Swapping residues in an antibody Fv against an acyl carrier protein

The target was an acyl carrier protein from Nocardiaceae: MTVSDTADRTIAHTVVECINLEVPSVPLDVDRDAELAAYGLNSMKAVEVLFGLEDAFHISIEEDELADDTFVSVQSIVDFLVKEKNVADH

The starting Fv, with VH and VL each numbered sequentially, was: VH: EVQLVQSGGDLVQPGGSLRLSCAVSGFDIDKSFLTWVRQAPGRGLEWVSLIRGKIFIRYADSVKGRFTISRDNSKNTLYLQMNSLRVEDTAVYYCARVTSSRGSNYYIQYWGQGTLVTVSS VL: DIQMTQSPSALSASVGDRVTITCQASQDIFNALNWYQQKPGKAPKLLIYDASTLQTGVPSRFSGGGSGTDFTFTISSLQPEDIATYYCHQAFEIPLTFGQGTKVELK

Modelled complex:
Amino acid sequence: MTVSDTADRTIAHTVVECINLEVPSVPLDVDRDAELAAYGLNSMKAVEVLFGLEDAFHISIEEDELADDTFVSVQSIVDFLVKEKNVADH
Amino acid sequence: EVQLVQSGGDLVQPGGSLRLSCAVSGFDIDKSFLTWVRQAPGRGLEWVSLIRGKIFIRYADSVKGRFTISRDNSKNTLYLQMNSLRVEDTAVYYCARVTSSRGSNYYIQYWGQGTLVTVSS
Amino acid sequence: DIQMTQSPSALSASVGDRVTITCQASQDIFNALNWYQQKPGKAPKLLIYDASTLQTGVPSRFSGGGSGTDFTFTISSLQPEDIATYYCHQAFEIPLTFGQGTKVELK
Repeated sequence: MTVSDTADRTIAHTVVECINLEVPSVPLDVDRDAELAAYGLNSMKAVEVLFGLEDAFHISIEEDELADDTFVSVQSIVDFLVKEKNVADH
Repeated sequence: EVQLVQSGGDLVQPGGSLRLSCAVSGFDIDKSFLTWVRQAPGRGLEWVSLIRGKIFIRYADSVKGRFTISRDNSKNTLYLQMNSLRVEDTAVYYCARVTSSRGSNYYIQYWGQGTLVTVSS
Repeated sequence: DIQMTQSPSALSASVGDRVTITCQASQDIFNALNWYQQKPGKAPKLLIYDASTLQTGVPSRFSGGGSGTDFTFTISSLQPEDIATYYCHQAFEIPLTFGQGTKVELK
């Protein structure tokens, strides 16, 4: 059950772009499992990233849908978008 | 022009309640982080509370459970409801807009004029 | 919580003196460090954000530096209107904490 590598890479690419826009120290080629806090992502900037994700994926995200670890890494954000928001390759 | 105009300061007894108001203009209240910062007489600045929209509300541990930050978008007004007031809550309270440009950190550029709350028997 | 330790708590200096204030964070805050000036009876005024970026309209005698945990604020030539209390402030993580302040007085 490999989620399409192409679809997954497209979602991850968009996620990284949203993050980089708010936290430029996160490189566009960041390791998907890297801890984003190590690059300077904090809870207030995570709210800005969340708004960027809503816009980029045309979704609405509620606070009660977020876990404490949703914004730990690019991969955890991708997993959230796929599993909780049903984002597919668009 | 960004402006924050405060009201609601008073002398109250311990255990009392008070609501502070902060009327804002020049920006969309719902799209900014807004904060309360207080300063006890002769003391330093202490962050109290922060709000952004409906999804981000935070409090300092010293006020959690007693104070409630809120906003009324139709009146472009930020509120701080203070319950179970204590002598140590005596301070000048500032409302402020927390600002960021993309790629920069947050800072507080725009402050209200301050409102004195005195909690005394 | 991130603790901000500001030093000194007070200083006296003459007009024209170089003034240096330091601020230390209890953990890495990158460059998320702001400096404010406050005069008696007034709200704080932002001077510097992102550790070293001068706010528009702030005189060039003010400067800031540092990153990570150790930060400095400098007035290159103290003027009478610079008499105030100065605060560092970290805006990296909730709770948004301030240093305890440095009161700058004329000698």

All the structures and binding effects described here were predicted by computation, and none was measured.

1. The first mutant carried VH G103L, in CDR-H3, where the glycine had grazed target L21, E22, P24 and K45. The swap was predicted to be neutral, so the starting Fv remained the working design. Leucine found no lasting partner, which probably explained the result, and a backbone hydrogen bond to target K45 simply passed from VH S104 to S101.

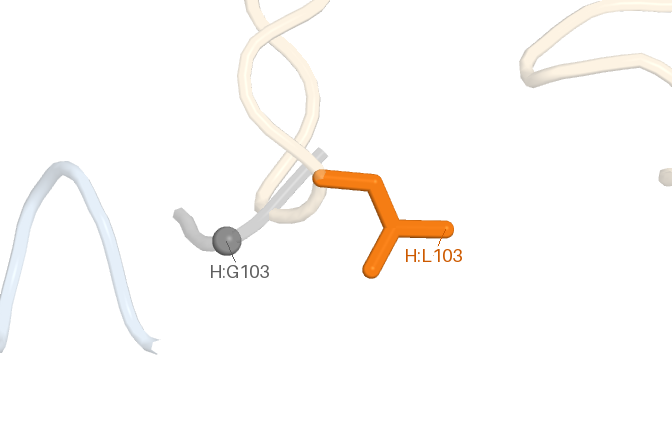
VH G103L, with the old binder laid onto the new pose, the old residue in gray and the new in orange; target residues, otherwise blue, were too distant to draw. Only one of the repeated predictions is pictured each time, with dashes for its possible hydrogen bonds; the text goes by what most predictions agree on, which may be fewer bonds.

2. VH R58K and Y106Q came together. R58 had formed a salt bridge with target E63, while Y106 had rested against target M44 and K45 and hydrogen-bonded to E48 and the M44 backbone. The pair scored level with the working design. K58 lost the bridge and Q106 kept only the M44 contacts, but a new salt bridge from VH K54 to target E62 may have compensated.

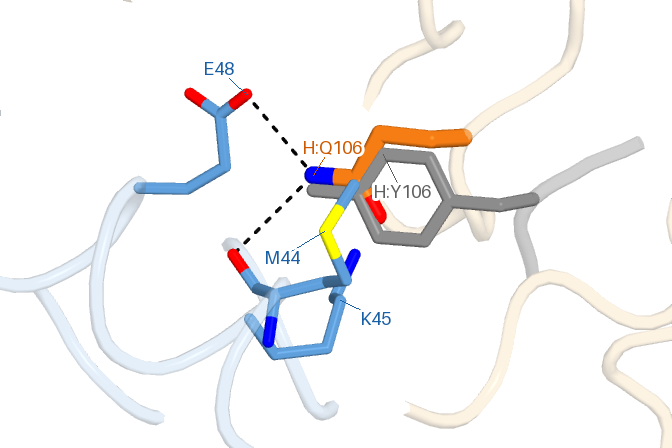
VH Y106Q beside target M44, K45 and E48.

3. VL F30I replaced a CDR-L1 ring that had lain against target Y39 and G40. Predicted binding hardly changed. Isoleucine only brushed G40, suggesting that the ring's packing had contributed little.

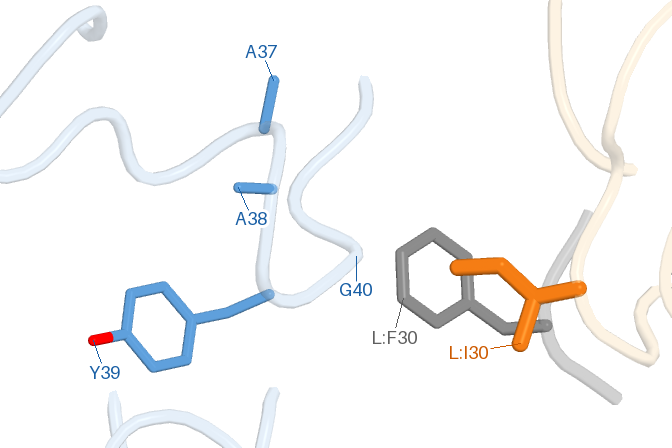
VL F30I with target A37, A38, Y39 and G40.

4. VH Y106D put an acid in place of the tyrosine touching target M44, K45 and E48. This mutant was predicted to bind no better or worse. Aspartate stayed against M44 and formed a salt bridge with K45, apparently an even trade for the tyrosine's hydrogen bonds.

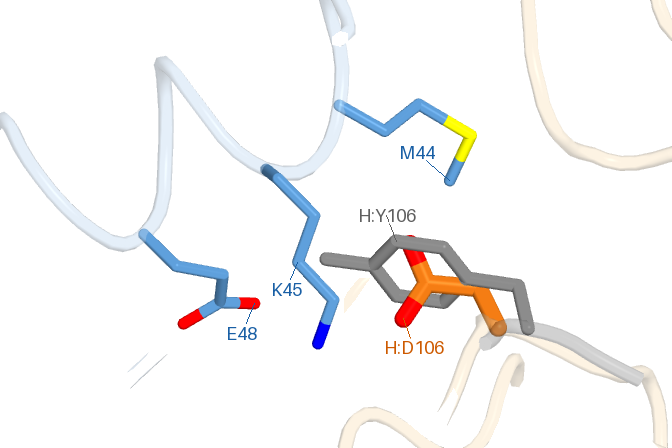
VH Y106D beside target M44, K45 and E48.

5. VL F92L and L96S changed CDR-L3, where F92 had leaned on target G40 and N42, and L96 had just reached M44. The prediction was neutral. L92 preserved a backbone hydrogen bond to N42 but lost the packing, and S96 made no stable contact. A main-chain bond needs no particular side chain, which may explain the tolerance.

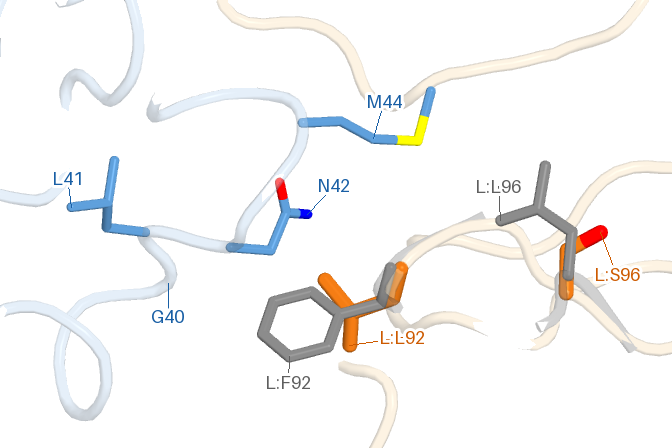
VL F92L and L96S with target G40, L41, N42 and M44.

6. VH F33K was paired with VL F30Y. F33 had covered target M44 and V47, and F30 had met Y39 and G40. The mutant was predicted to bind more weakly and was dropped. K33 formed a salt bridge with target E48 but left the hydrophobic patch, VH L50 also lost M44, and Y30 had no steady partner. Since VL F30 had tolerated isoleucine, uncovering M44 and V47 seemed the likelier cause, though neither swap was tested alone.

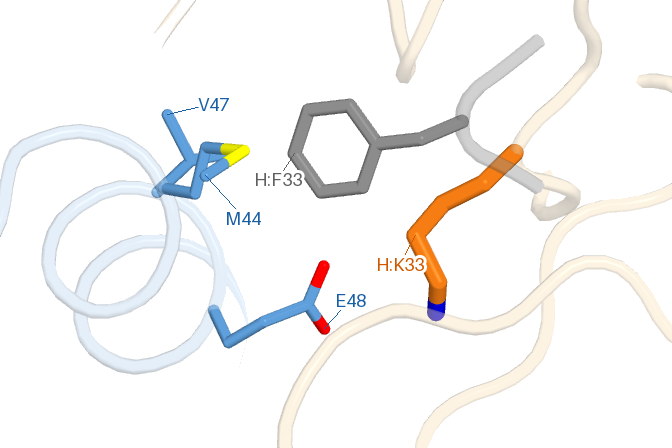
VH F33K near target M44, V47 and E48.

7. VH G103Y placed a ring at the glycine that skirted target L21, E22, P24 and K45. It scored about the same as the working design. Like leucine, tyrosine failed to engage the target while neighboring hydrogen bonds rearranged, so extra bulk here seemed to offer nothing.

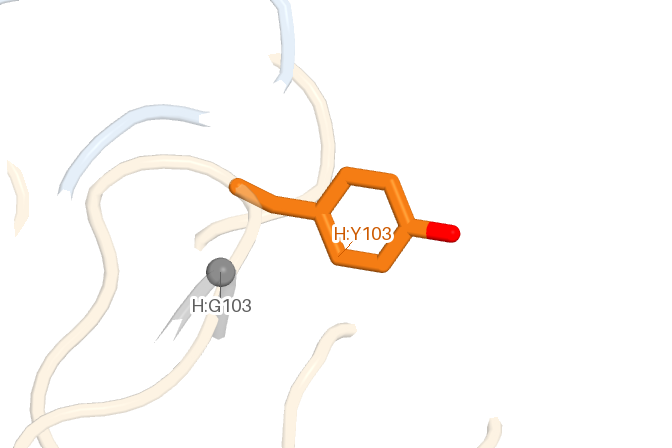
VH G103Y, with the old binder overlaid on the new pose and no target residue near enough to draw.

8. VL I94D put a charge where isoleucine had pressed against target M44. The swap was predicted to be neutral, leaving the starting Fv in place. Aspartate hydrogen-bonded to target S43 instead, while VH Y106 lost its bond to E48. The position appeared to accept either nonpolar packing or a polar contact.

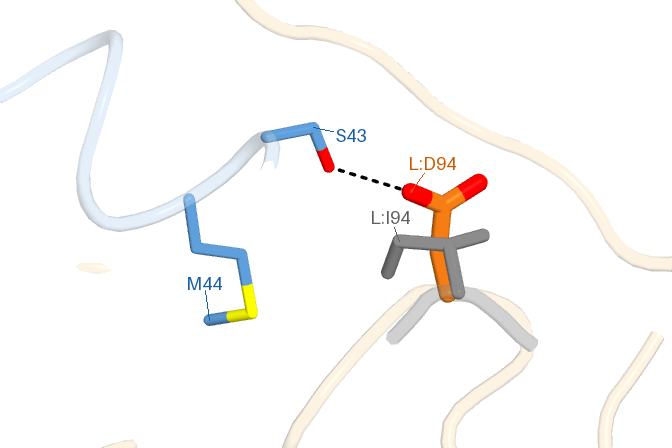
VL I94D with target S43 and M44.

9. VH Y106H substituted a smaller ring for the tyrosine at target M44, K45 and E48. This mutant was predicted to bind more tightly and became the working design. Histidine gave up the bond to the M44 backbone, but nestled against all three residues and still hydrogen-bonded to E48. A compact polar ring probably suited this partly greasy, partly charged spot, where glutamine and aspartate had each lost touch with E48.

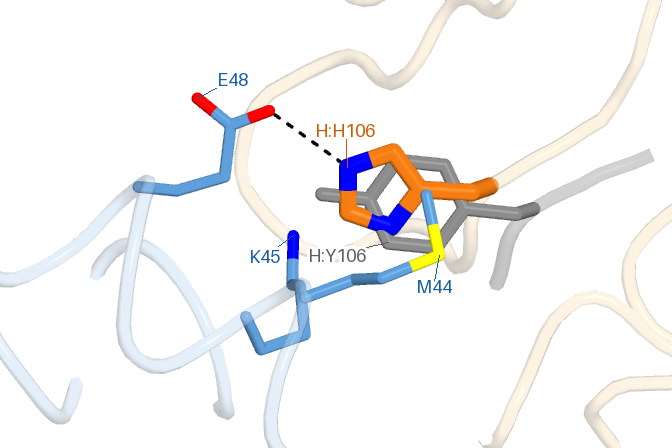
VH Y106H beside target M44, K45 and E48.

10. The next mutant combined VH R52L and I55F with VL F30L and I94M. R52 had bridged to target E48 and touched F51, I55 had lain on target L50 and F51, F30 had met Y39 and G40, and I94 had grazed S43 and M44. Together the swaps scored below the working design. L52 settled against V47 and F51, F55 against E62 and E63, and M94 against M44, while L30 scarcely reached G40. Losing the salt bridge and setting a nonpolar ring among acids were plausible costs.

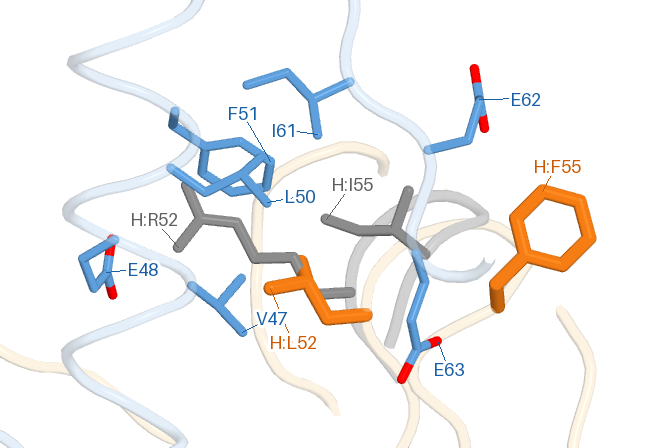
VH R52L and I55F with target residues including V47, E48, F51, E62 and E63.

11. VH R52K and I55K replaced the CDR-H2 arginine paired with target E48 and the isoleucine resting on target L50 and F51. The lysines were predicted to stabilize the complex, and both were carried forward. K52 kept the arginine's contacts, while K55 gained a salt bridge to target E54 and a hydrogen bond to the I61 backbone. VL F92, E93 and I94 also picked up hydrogen bonds to target S43. Added positive charge likely suited this acidic edge, although the swaps' effects could not be separated.

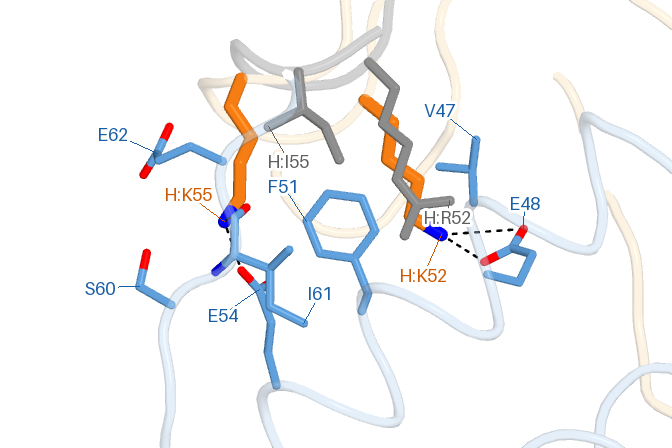
VH R52K and I55K with target residues including E48, F51, E54 and I61.

12. VH F33I, G53M and H106W were joined by VL A91V. F33 had covered target M44, V47 and E48, and H106 had engaged M44, K45 and E48; G53 and A91 had lightly touched F51 and M44, respectively. The mutant was predicted to bind far worse. M53 reached F51 more fully, but I33 retained only a faint E48 contact, W106 lost K45, and V91 remained marginal. As in mutant 6, removing the F33 ring may have been costly, here perhaps compounded by bulkier residues elsewhere.

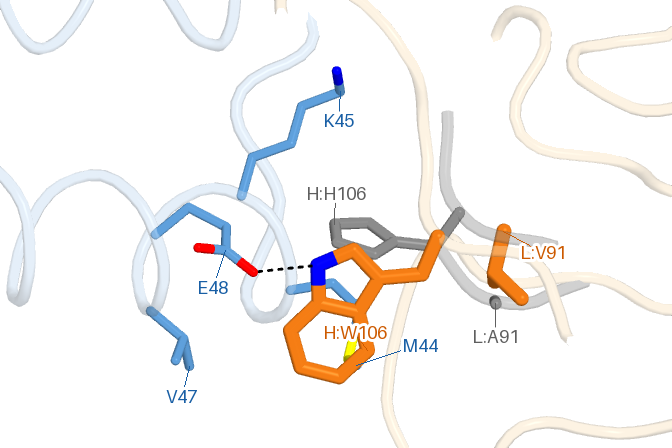
VH H106W and VL A91V with target M44, K45, V47 and E48.

13. VH F56A, S100D and S104D came with VL L96Y. F56 had rested on target V47, S100 had brushed K45 and E48, the S104 backbone had bonded to K45, and L96 had met M44. The combination was predicted to be strongly deleterious. D100 sat close to the like-charged E48, and VH H106 lost its packing against K45 and E48. A56 touched target F51, D104 kept its backbone bond, and Y96 only grazed M44. Charge repulsion and the missing F56 ring were likely contributors.

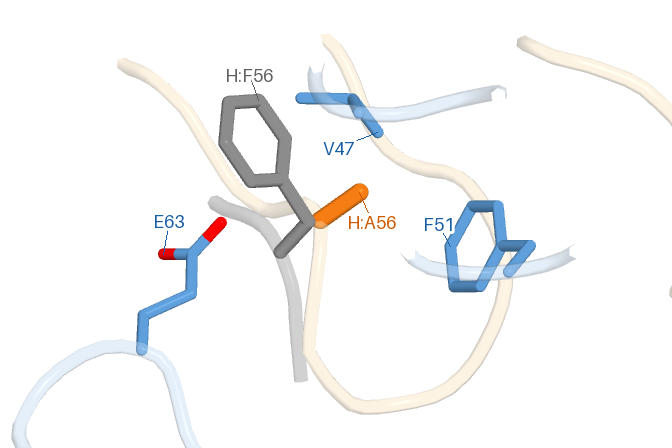
VH F56A with target V47, F51 and E63.

14. VH G53S accompanied VL F92Y, I94F and L96F. G53 had skimmed target F51, F92 had lain against N42, and I94 and L96 against M44, with the F92 and I94 backbones bonded to S43. This mutant scored far below the working design. The new residues kept these contacts except the bond from position 92, which hardly explained so large a drop. The damage may have been indirect: VH K52 lost its bridge to target E48, VH L50 lost M44, and VH H106 lost K45.

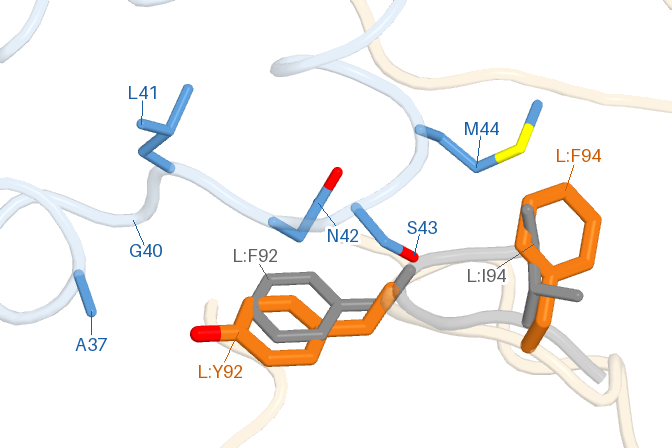
VL F92Y and I94F with target residues including N42, S43 and M44.

15. VH R58Y and R102D were combined with VL I94E and L96N. R58 had bridged to target E63, R102 had touched N20 and L21, and both VL residues had met M44, with I94 also bonding to S43. The mutant was predicted to bind better and became the working design. E94 hydrogen-bonded to S43 and N96 grazed M44, while Y58 and D102 had no lasting partners. Elsewhere, VH K31 gained target F51 and a salt bridge to D55, VH K52 left E48 and F51 for the S43 backbone, and VH K55 traded E54 for E62. The benefit may have come from this rearrangement, but no single swap could be credited.

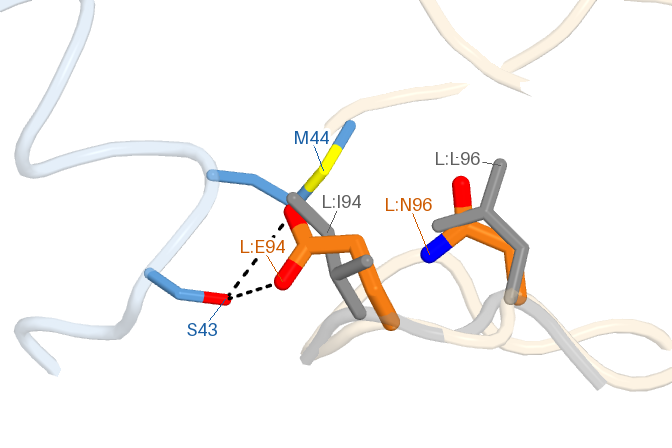
VL I94E and L96N with target S43 and M44.

16. VH G53V and K55R altered the glycine near target F51 and the lysine holding E62 and the I61 backbone. They were predicted to destabilize the complex severely and were discarded. Neither new residue kept a steady contact, VH K31 lost target F51 and D55, and VH F56 lost target L50. Valine may have distorted a loop that needed glycine, or arginine may have fitted poorly despite its conserved charge.

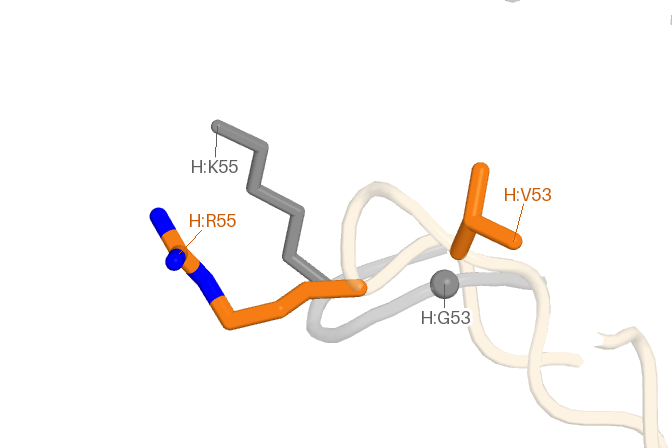
VH G53V and K55R, with the old binder overlaid on the new pose and no target residue near enough to draw.

The best design overall was mutant 15, predicted to bind far better than the starting Fv. It carried VH R52K, I55K, R58Y, R102D and Y106H, plus VL I94E and L96N: VH: EVQLVQSGGDLVQPGGSLRLSCAVSGFDIDKSFLTWVRQAPGRGLEWVSLIKGKKFIYYADSVKGRFTISRDNSKNTLYLQMNSLRVEDTAVYYCARVTSSDGSNHYIQYWGQGTLVTVSS VL: DIQMTQSPSALSASVGDRVTITCQASQDIFNALNWYQQKPGKAPKLLIYDASTLQTGVPSRFSGGGSGTDFTFTISSLQPEDIATYYCHQAFEEPNTFGQGTKVELK

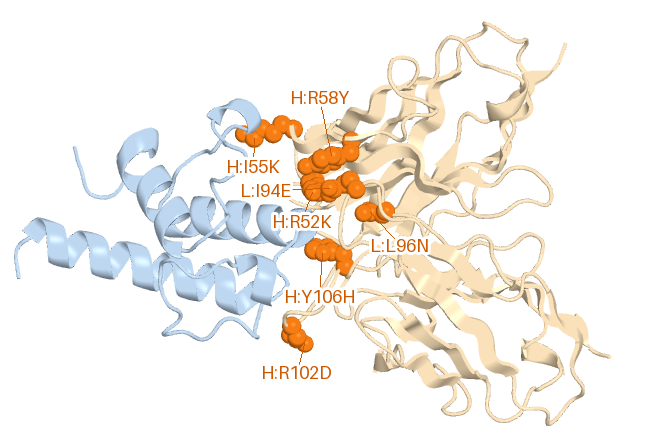
The final complex, with the target in pale blue, the binder in pale orange and the changed side chains as orange spheres.

For this target, the predictions favored hydrophobic cover over the helix bearing M44, V47, L50 and F51, supplied by the VH F33 and F56 rings and by VH L50. Beside target M44, K45 and E48 they favored histidine at VH 106, the only swap predicted to help on its own. Around that core, they favored lysines at VH 31 and 55, facing target E54, D55 and E62, and hydrogen bonds to target S43 from VH K52 and VL E94. The rings at VL 30 and 92 seemed less essential, and bulk at VH 103 added nothing.

The predictions argued against removing the VH F33 or F56 ring, placing an acid next to target E48, crowding CDR-L3 with aromatics, or replacing VH G53. Each of those warnings came from mutants with several swaps, so the blame remained an inference.